The target is a DUF4440 domain-containing protein from Bacteroidota: MKLPGRNNMLLLGLTISLTASAQVSQESELYKTIVELDNTYFTAYNECDMATQAAMYSEDLEFYHDMGGLNTSKEQIIKSIEKNICGKVTRELVEGSVEVHEIPGFGAIEIGMHKFYNNQEPNVASKASKFITVWKNEDSNWKISRVISLHKN

The starting binder is a nanobody, numbered sequentially along its chain: EVQLVESGGRLVRTGGSLRLSCAASGFPFSTYQMGWFRQAPGKEREVVAAISKGGRITWHADFVKGRFTISRDNAKNTVYLQMNSLKPEDTAVYYCAASSTTDHPRPEKFDYWGQGTQVTVSS

Predicted structure:
């Protein structure tokens, strides 16, 4: 119980400094975990390991594409990757671009920049684009819950 | 000690074929992306072809479209480049290289490099 004030006491104003904690430190365990998960998923993506990709999706997965709309079918997303990406496209994370925001009790938000390359034109430069991934922590089994793909810049 | 030793480079006529080999040692070959690069005099080193650690995914430069094929034999720690329908513009030193990443294959992503083997294509 806090001490109640008396009539002769100056009321000490509590100044709350609003320091926005936008993201976790790059040295934090959470940051390292999310970056490692990103690497695991996109290693599977680049190597056409459909089983690993599928295992990393949550059952409530939603893909938001600013050009393609909303896709909530895990099966359709997997089939599309196998048809359109496998052997054709390589993803590369822009080093140092990742920021991670904790969602207490749920997981984390990953925001970053990445590039996509055509495997048949490996000497052609690629433009970086922004992405957002929402990671869900299911009893230490991290799953992708939401993907936001932004191609319009 | 990591070693990548290219072999097979020689003089051939336009329209000819060559097979380059790269014997690797001193690192866990089967966990590395492998690549063939080339450098002609006065030009920057450029990727010719690359192959994923499992061999399933390949990259081929547009300028070799359909003519060159990369392959690997993880049991022999060897990567190959089959070069068909050779043209004078294919004349270069060809380098074998290894990367521990699955990143897009380009020179700065490769940790280990061979000494190169000269390919010369005459008219």
């Amino acid at each position: 119980m806090k001490l109640p004030g008396r009539n002769n006491m100056l009321l000490l104003g509590l100044t709350i400094s609003l320091t926005a904690s936008a993201q976790v430190s790059q040295e934090s365990e959470l940051y390292k975990t999310i970056v490692e998960l990103d690497n695991t998923y996109f290693t599977a993506y680049n190597e056409c390991d459909m089983a690993t990709q599928a295992a990393m999706y949550s059952e409530d997965l939603e893909f938001y594409h600013d050009m393609g709309g909303l896709n909530t079918s895990k099966e359709q997303i997997i089939k599309s990757i196998e048809k359109n990406i496998c052997g054709k496209v390589t993803r590369e994370l822009v080093e140092g671009s990742v920021e991670v925001h904790e969602i207490p009790g749920f997981g984390a938000i990953e925001i970053g920049m990445h590039k996509f390359y055509n495997n048949q034109e490996p000497n052609v430069a690629s433009k970086a684009s922004k992405f957002i991934t929402v990671w869900k922590n299911e009893d230490s089994n991290w799953k992708i819950s939401r993907v936001i793909s932004l191609h319009k810049n | 000690e990591v070693q990548l030793v290219e072999s097979g480079g020689r003089l051939v006529r336009t329209g000819g074929s060559l097979r380059l080999s790269c014997a690797a040692s001193g690192f866990p070959f089967s966990t590395y992306q492998m690549g063939w690069f080339r450098q002609a005099p006065g030009k920057e080193r450029e990727v010719v072809a690359a192959i994923s650690k499992g061999g399933r995914i390949t990259w081929h430069a547009d300028f070799v479209k359909g003519r060159f094929t990369i392959s690997r034999d993880n049991a022999k720690n060897t990567v190959y480049l089959q070069m068909n329908s050779l043209k004078p513009e294919d004349t270069a030193v060809y380098y074998c290289a290894a990367s521990s990443t699955t990143d897009h294959p380009r020179p700065e992503k490769f940790d280990y490099w061979g000494q190169g083997t000269q390919v010369t294509v005459s008219s």

Every verdict on binding comes from a predicted interface, so structures and outcomes alike are computed rather than measured.

We begin with D103G+H104G, in the binder's CDR3. Asp103 lies against target Glu92 despite their like charges, while His104 rests on target Tyr117 and Pro122 and hydrogen-bonds to the proline's backbone. The candidate ranks worse than the start, which remains our parent, the best design so far. No reliable pose emerges; the glycines may both remove contacts and loosen the loop.

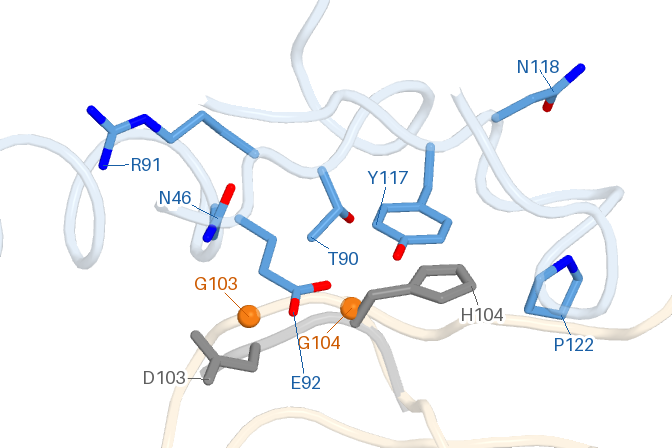
D103G+H104G near target Glu92, Tyr117 and Pro122, with old side chains gray, new ones orange and target residues blue. Each close-up shows one of several predicted models, with close polar atoms joined by dashes; the text counts only contacts that most of the models share.

Next is T102S, also in CDR3. Thr102 touches target Thr43 and Glu47, and its backbone hydrogen-bonds to Asn46 in the same target helix. The mutation is predicted to improve binding and joins the parent. Serine keeps those contacts and adds a hydrogen bond to Glu47, perhaps because losing the methyl lets its hydroxyl turn.

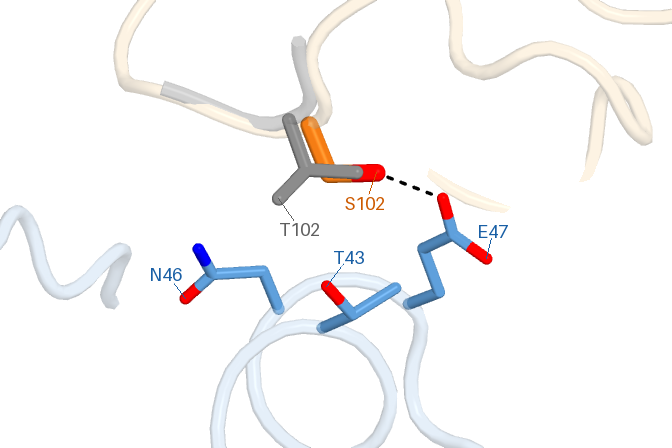
T102S beside target Thr43, Asn46 and Glu47.

D103I+H104A replaces an aspartate now grazing target Thr90 and Glu92, and the histidine on target Tyr117 and Pro122. Predicted affinity falls sharply. The binder cannot be placed reliably, and the missing histidine ring is only one suspect.

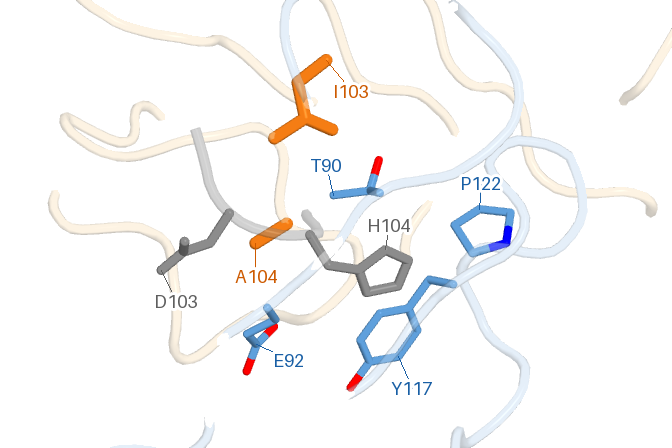
D103I+H104A laid onto the parent's pose, near target Glu92, Tyr117 and Pro122.

In CDR2, S52F enlarges a serine that has no consistent target contact. This candidate scores far below the parent. With no dependable pose, we can only guess that the loop, as it stands, accommodates the ring poorly.

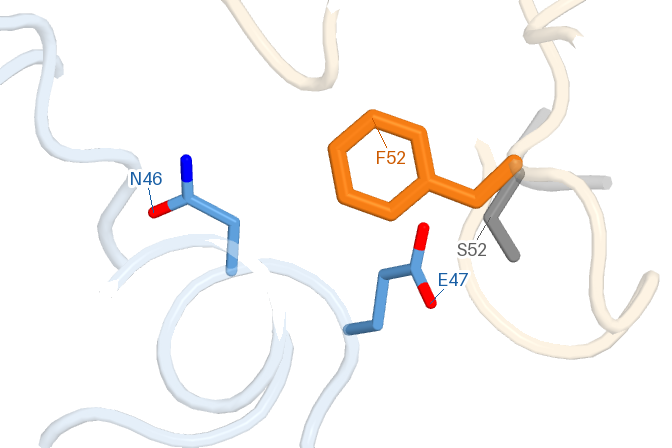
S52F near target Asn46 and Glu47.

W59Y swaps aromatics in CDR2, where Trp59 both packs against and hydrogen-bonds to target Thr90 and Asn119. It underperforms badly in silico. Its placement is uncertain, but tyrosine plausibly cannot reproduce the broad surface and bonding geometry of the indole.

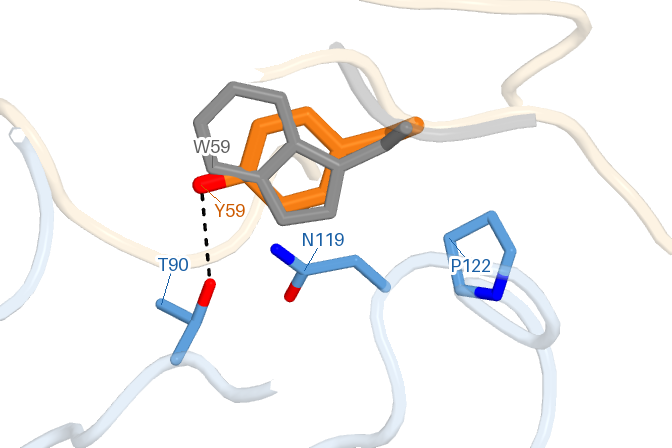
W59Y beside target Thr90, Asn119 and Pro122.

Now take R56T+I57N+H104Q+R106K. In CDR2, Arg56 brushes target Cys48 and Ile57 meets target Glu47 and Gly87. In CDR3, His104 sits on target Tyr117 and Pro122, and Arg106 forms a salt bridge with target Glu92. The combination ranks far worse. No convincing complex results, and we cannot single out one mutation.

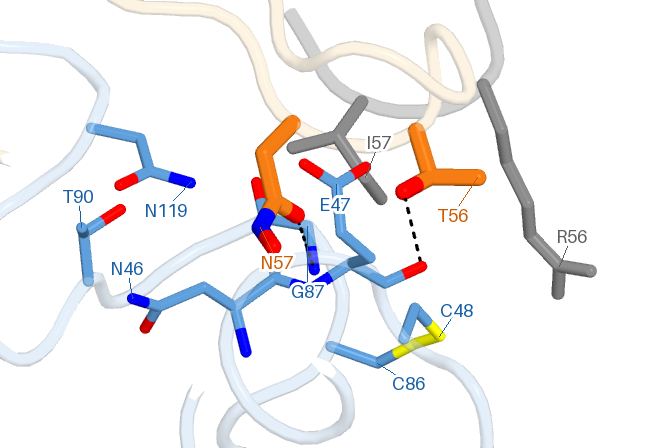
R56T and I57N near target Glu47, Cys48 and Gly87.

K53R+R56K exchanges two positive CDR2 side chains: Lys53 forms a salt bridge with target Glu47, and Arg56 only skims target Cys48. Predicted affinity rises, so both mutations carry forward. Arg53 keeps the bridge, while Lys56 settles against Cys48 and hydrogen-bonds to its backbone. That added contact may explain the gain, though neither mutation is tested alone.

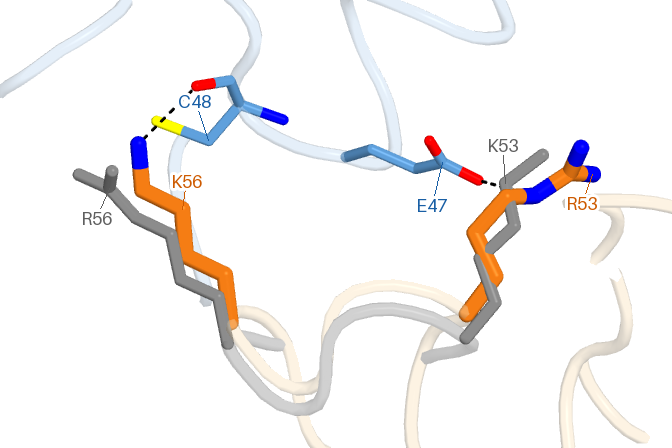
K53R+R56K beside target Glu47 and Cys48.

W59Y+S102Y+H104K+R106N spans both loops. Trp59 contacts target Thr90 and Asn119, Ser102 the target helix, His104 target Tyr117 and Pro122, and Arg106 target Glu92 and Tyr117. The set is predicted to impair binding severely. It yields no trustworthy pose, probably because several anchors change at once.

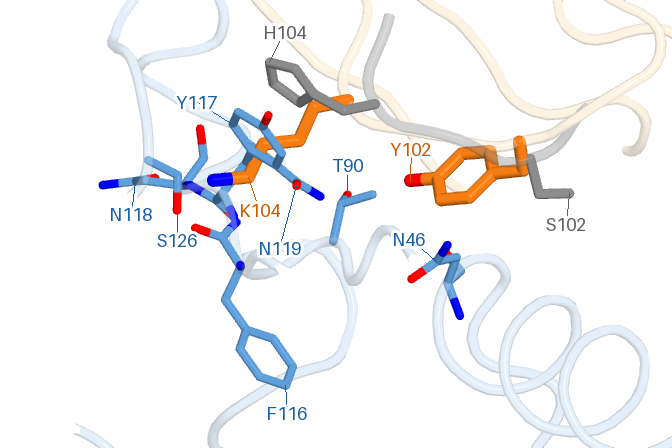
S102Y and H104K laid onto the parent's pose, near target Asn46, Thr90 and Tyr117.

With S52F+I57Q we change Ser52, now just reaching target Glu47, and Ile57, which lies on target Glu47, Cys48 and Gly87. The pair scores below the parent. Phe52 meets target Asn46, Glu47 and Thr90, and Gln57 hydrogen-bonds to the target backbone at Asn46 and Gly87. But the binder loses Arg53's salt bridge and Lys56's hydrogen bond, which may outweigh the gains.

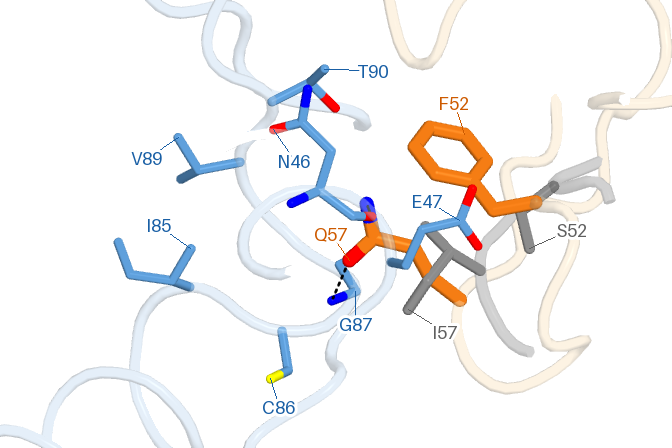
S52F+I57Q among target Asn46, Glu47, Gly87 and Thr90.

What about S52F alone on this parent, replacing that light touch on target Glu47? It ranks worse. The ring lies against target Asn46 and Glu47 with no contact lost elsewhere, so the contacts do not explain the drop.

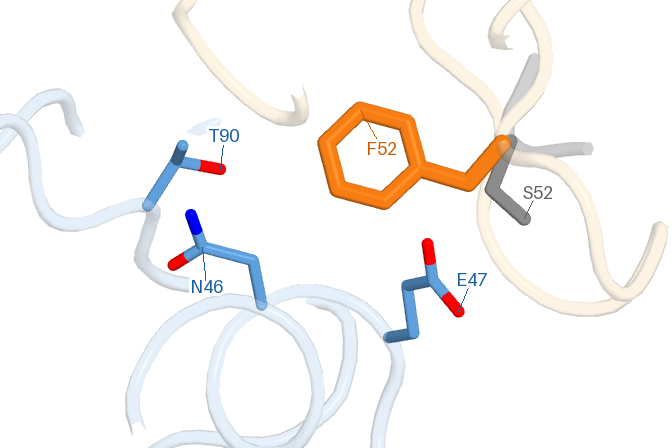
S52F beside target Asn46, Glu47 and Thr90.

I57A+S102T+D103G+H104G alters Ile57 and Ser102, both on target Glu47, along with Asp103 on target Glu92 and His104 on target Tyr117 and Pro122. Predicted affinity falls steeply. The pose is unresolved; stripping three side chains likely sacrifices too much contact surface.

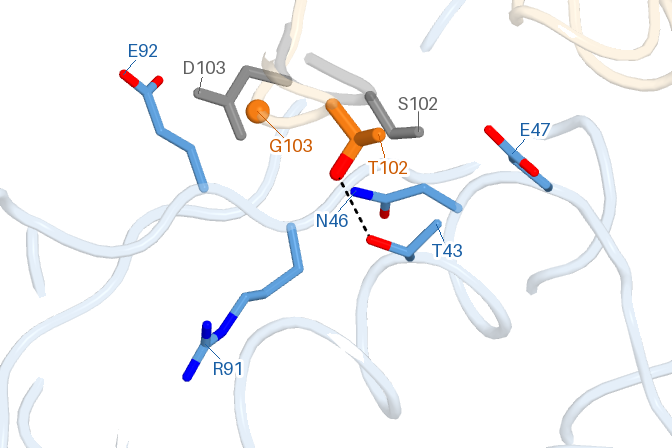
S102T and D103G near target Thr43, Asn46, Glu47 and Glu92.

G54A+I57Q changes CDR2's Gly54, which has no steady partner, and Ile57, on target Glu47, Cys48 and Gly87. This candidate ranks far below the parent. Gln57 hydrogen-bonds to the Gly87 backbone, but Ala54 finds no lasting contact and Lys56 loses its bond to Cys48. That trade hardly accounts for so large a fall.

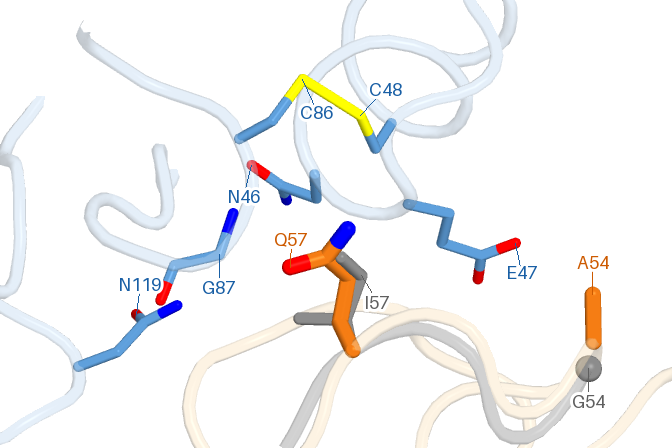
G54A+I57Q near target Glu47, Cys48 and Gly87.

Consider S52F+G54A+I57Q+S102T. Ser52 grazes target Glu47, Gly54 has no stable contact, Ile57 touches target Glu47, Cys48 and Gly87, and Ser102 lies along the target helix. The candidate outperforms the parent in silico and takes its place.

Phe52 now packs against target Asn46, Glu47 and Thr90. Gln57 hydrogen-bonds to the target's Val89 backbone and Asn119, and Thr102 adds a bond to Asn46. The binder's own backbone joins in, reaching Glu47 from Arg53 and Ala54, and Asn119 from Thr58. Some contacts go, including Lys56's bond to target Cys48 and His104's packing on target Pro122. Since the CDR2 mutations lose in smaller sets, and serine earlier beats threonine at 102, the benefit probably depends on the combination.

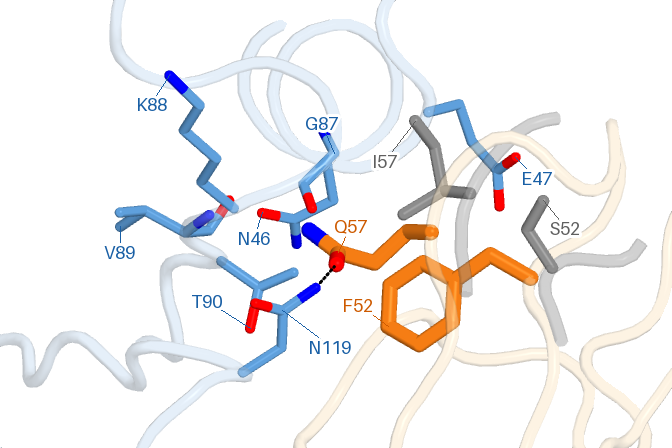
S52F and I57Q among target Asn46, Glu47, Val89, Thr90 and Asn119.

On this parent, D103N neutralizes the aspartate lying against the negative charge of target Glu92. It is predicted to impair binding greatly. Asn103 still touches Glu92, while the binder's Gln57 leaves target Thr90 and bonds to the backbone of target Asn46. Relieving repulsion ought to help, so an indirect shift may be responsible, but the contacts give no clear answer.

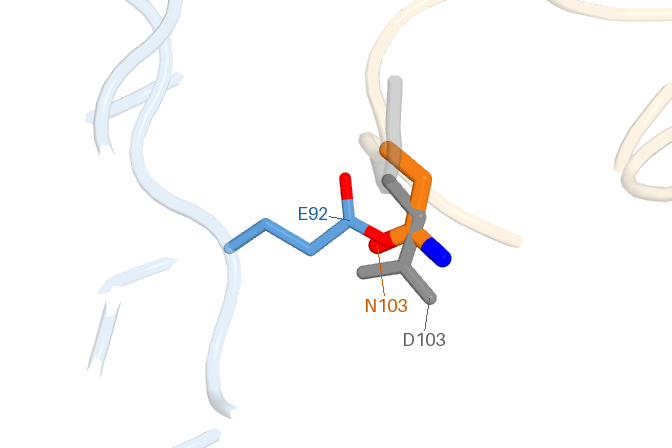
D103N beside target Glu92.

H104F replaces the histidine that rests on target Tyr117 and hydrogen-bonds to the backbone of target Pro122. The candidate scores far below the parent. Phe104 touches target Thr90, Tyr117, Asn119 and Pro122, yet its ring cannot make that hydrogen bond, and the binder's Arg53 loses its salt bridge. Wider packing seems a poor substitute for those polar contacts.

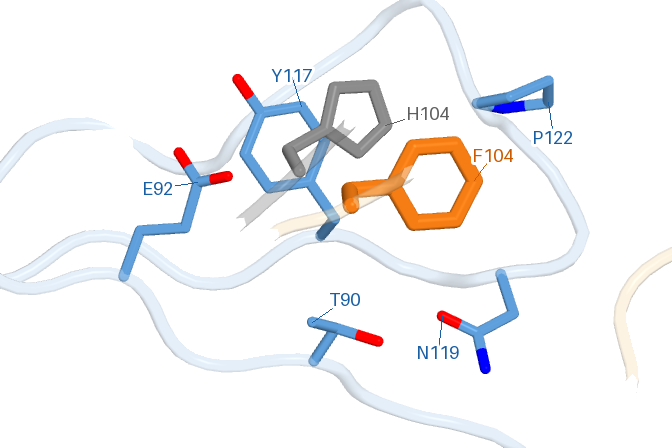
H104F among target Thr90, Tyr117, Asn119 and Pro122.

The best design overall carries S52F+K53R+G54A+R56K+I57Q, with position 102 back at threonine. It ranks far better than the start, and its interface is predicted with confidence.

Its sequence is: EVQLVESGGRLVRTGGSLRLSCAASGFPFSTYQMGWFRQAPGKEREVVAAIFRAGKQTWHADFVKGRFTISRDNAKNTVYLQMNSLKPEDTAVYYCAASSTTDHPRPEKFDYWGQGTQVTVSS

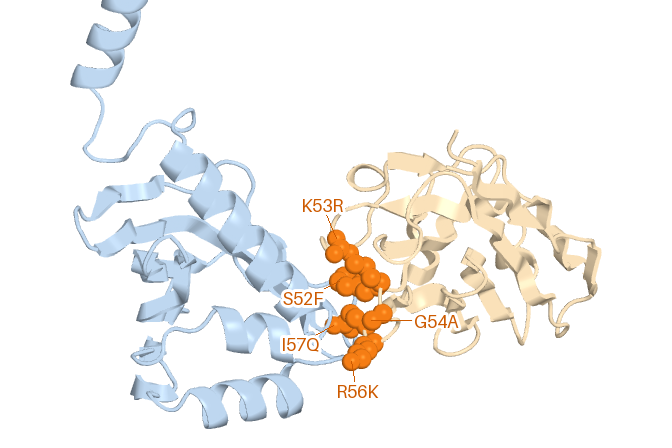
The final complex, with the target pale blue, the binder pale orange and side chains that differ from the start as orange spheres.

So what does this target want? In CDR2, the predictions favor positive side chains at 53 and 56, with arginine facing target Glu47 and lysine against target Cys48, and a broad tryptophan at 59 over target Thr90 and Asn119. They favor aromatic Phe52, small Ala54 and polar Gln57 as a set, alongside Thr102.

In CDR3, they favor a small hydroxyl side chain at 102 against the target helix, aspartate at 103, and histidine at 104, which offers both a ring and a hydrogen bond. The binder's Arg106 and Lys109 pair with target Glu92, though neither is varied alone. The predictions argue against installing only part of the CDR2 set, shrinking Trp59, neutralizing Asp103 or replacing His104, even when the new side chain touches more of the target.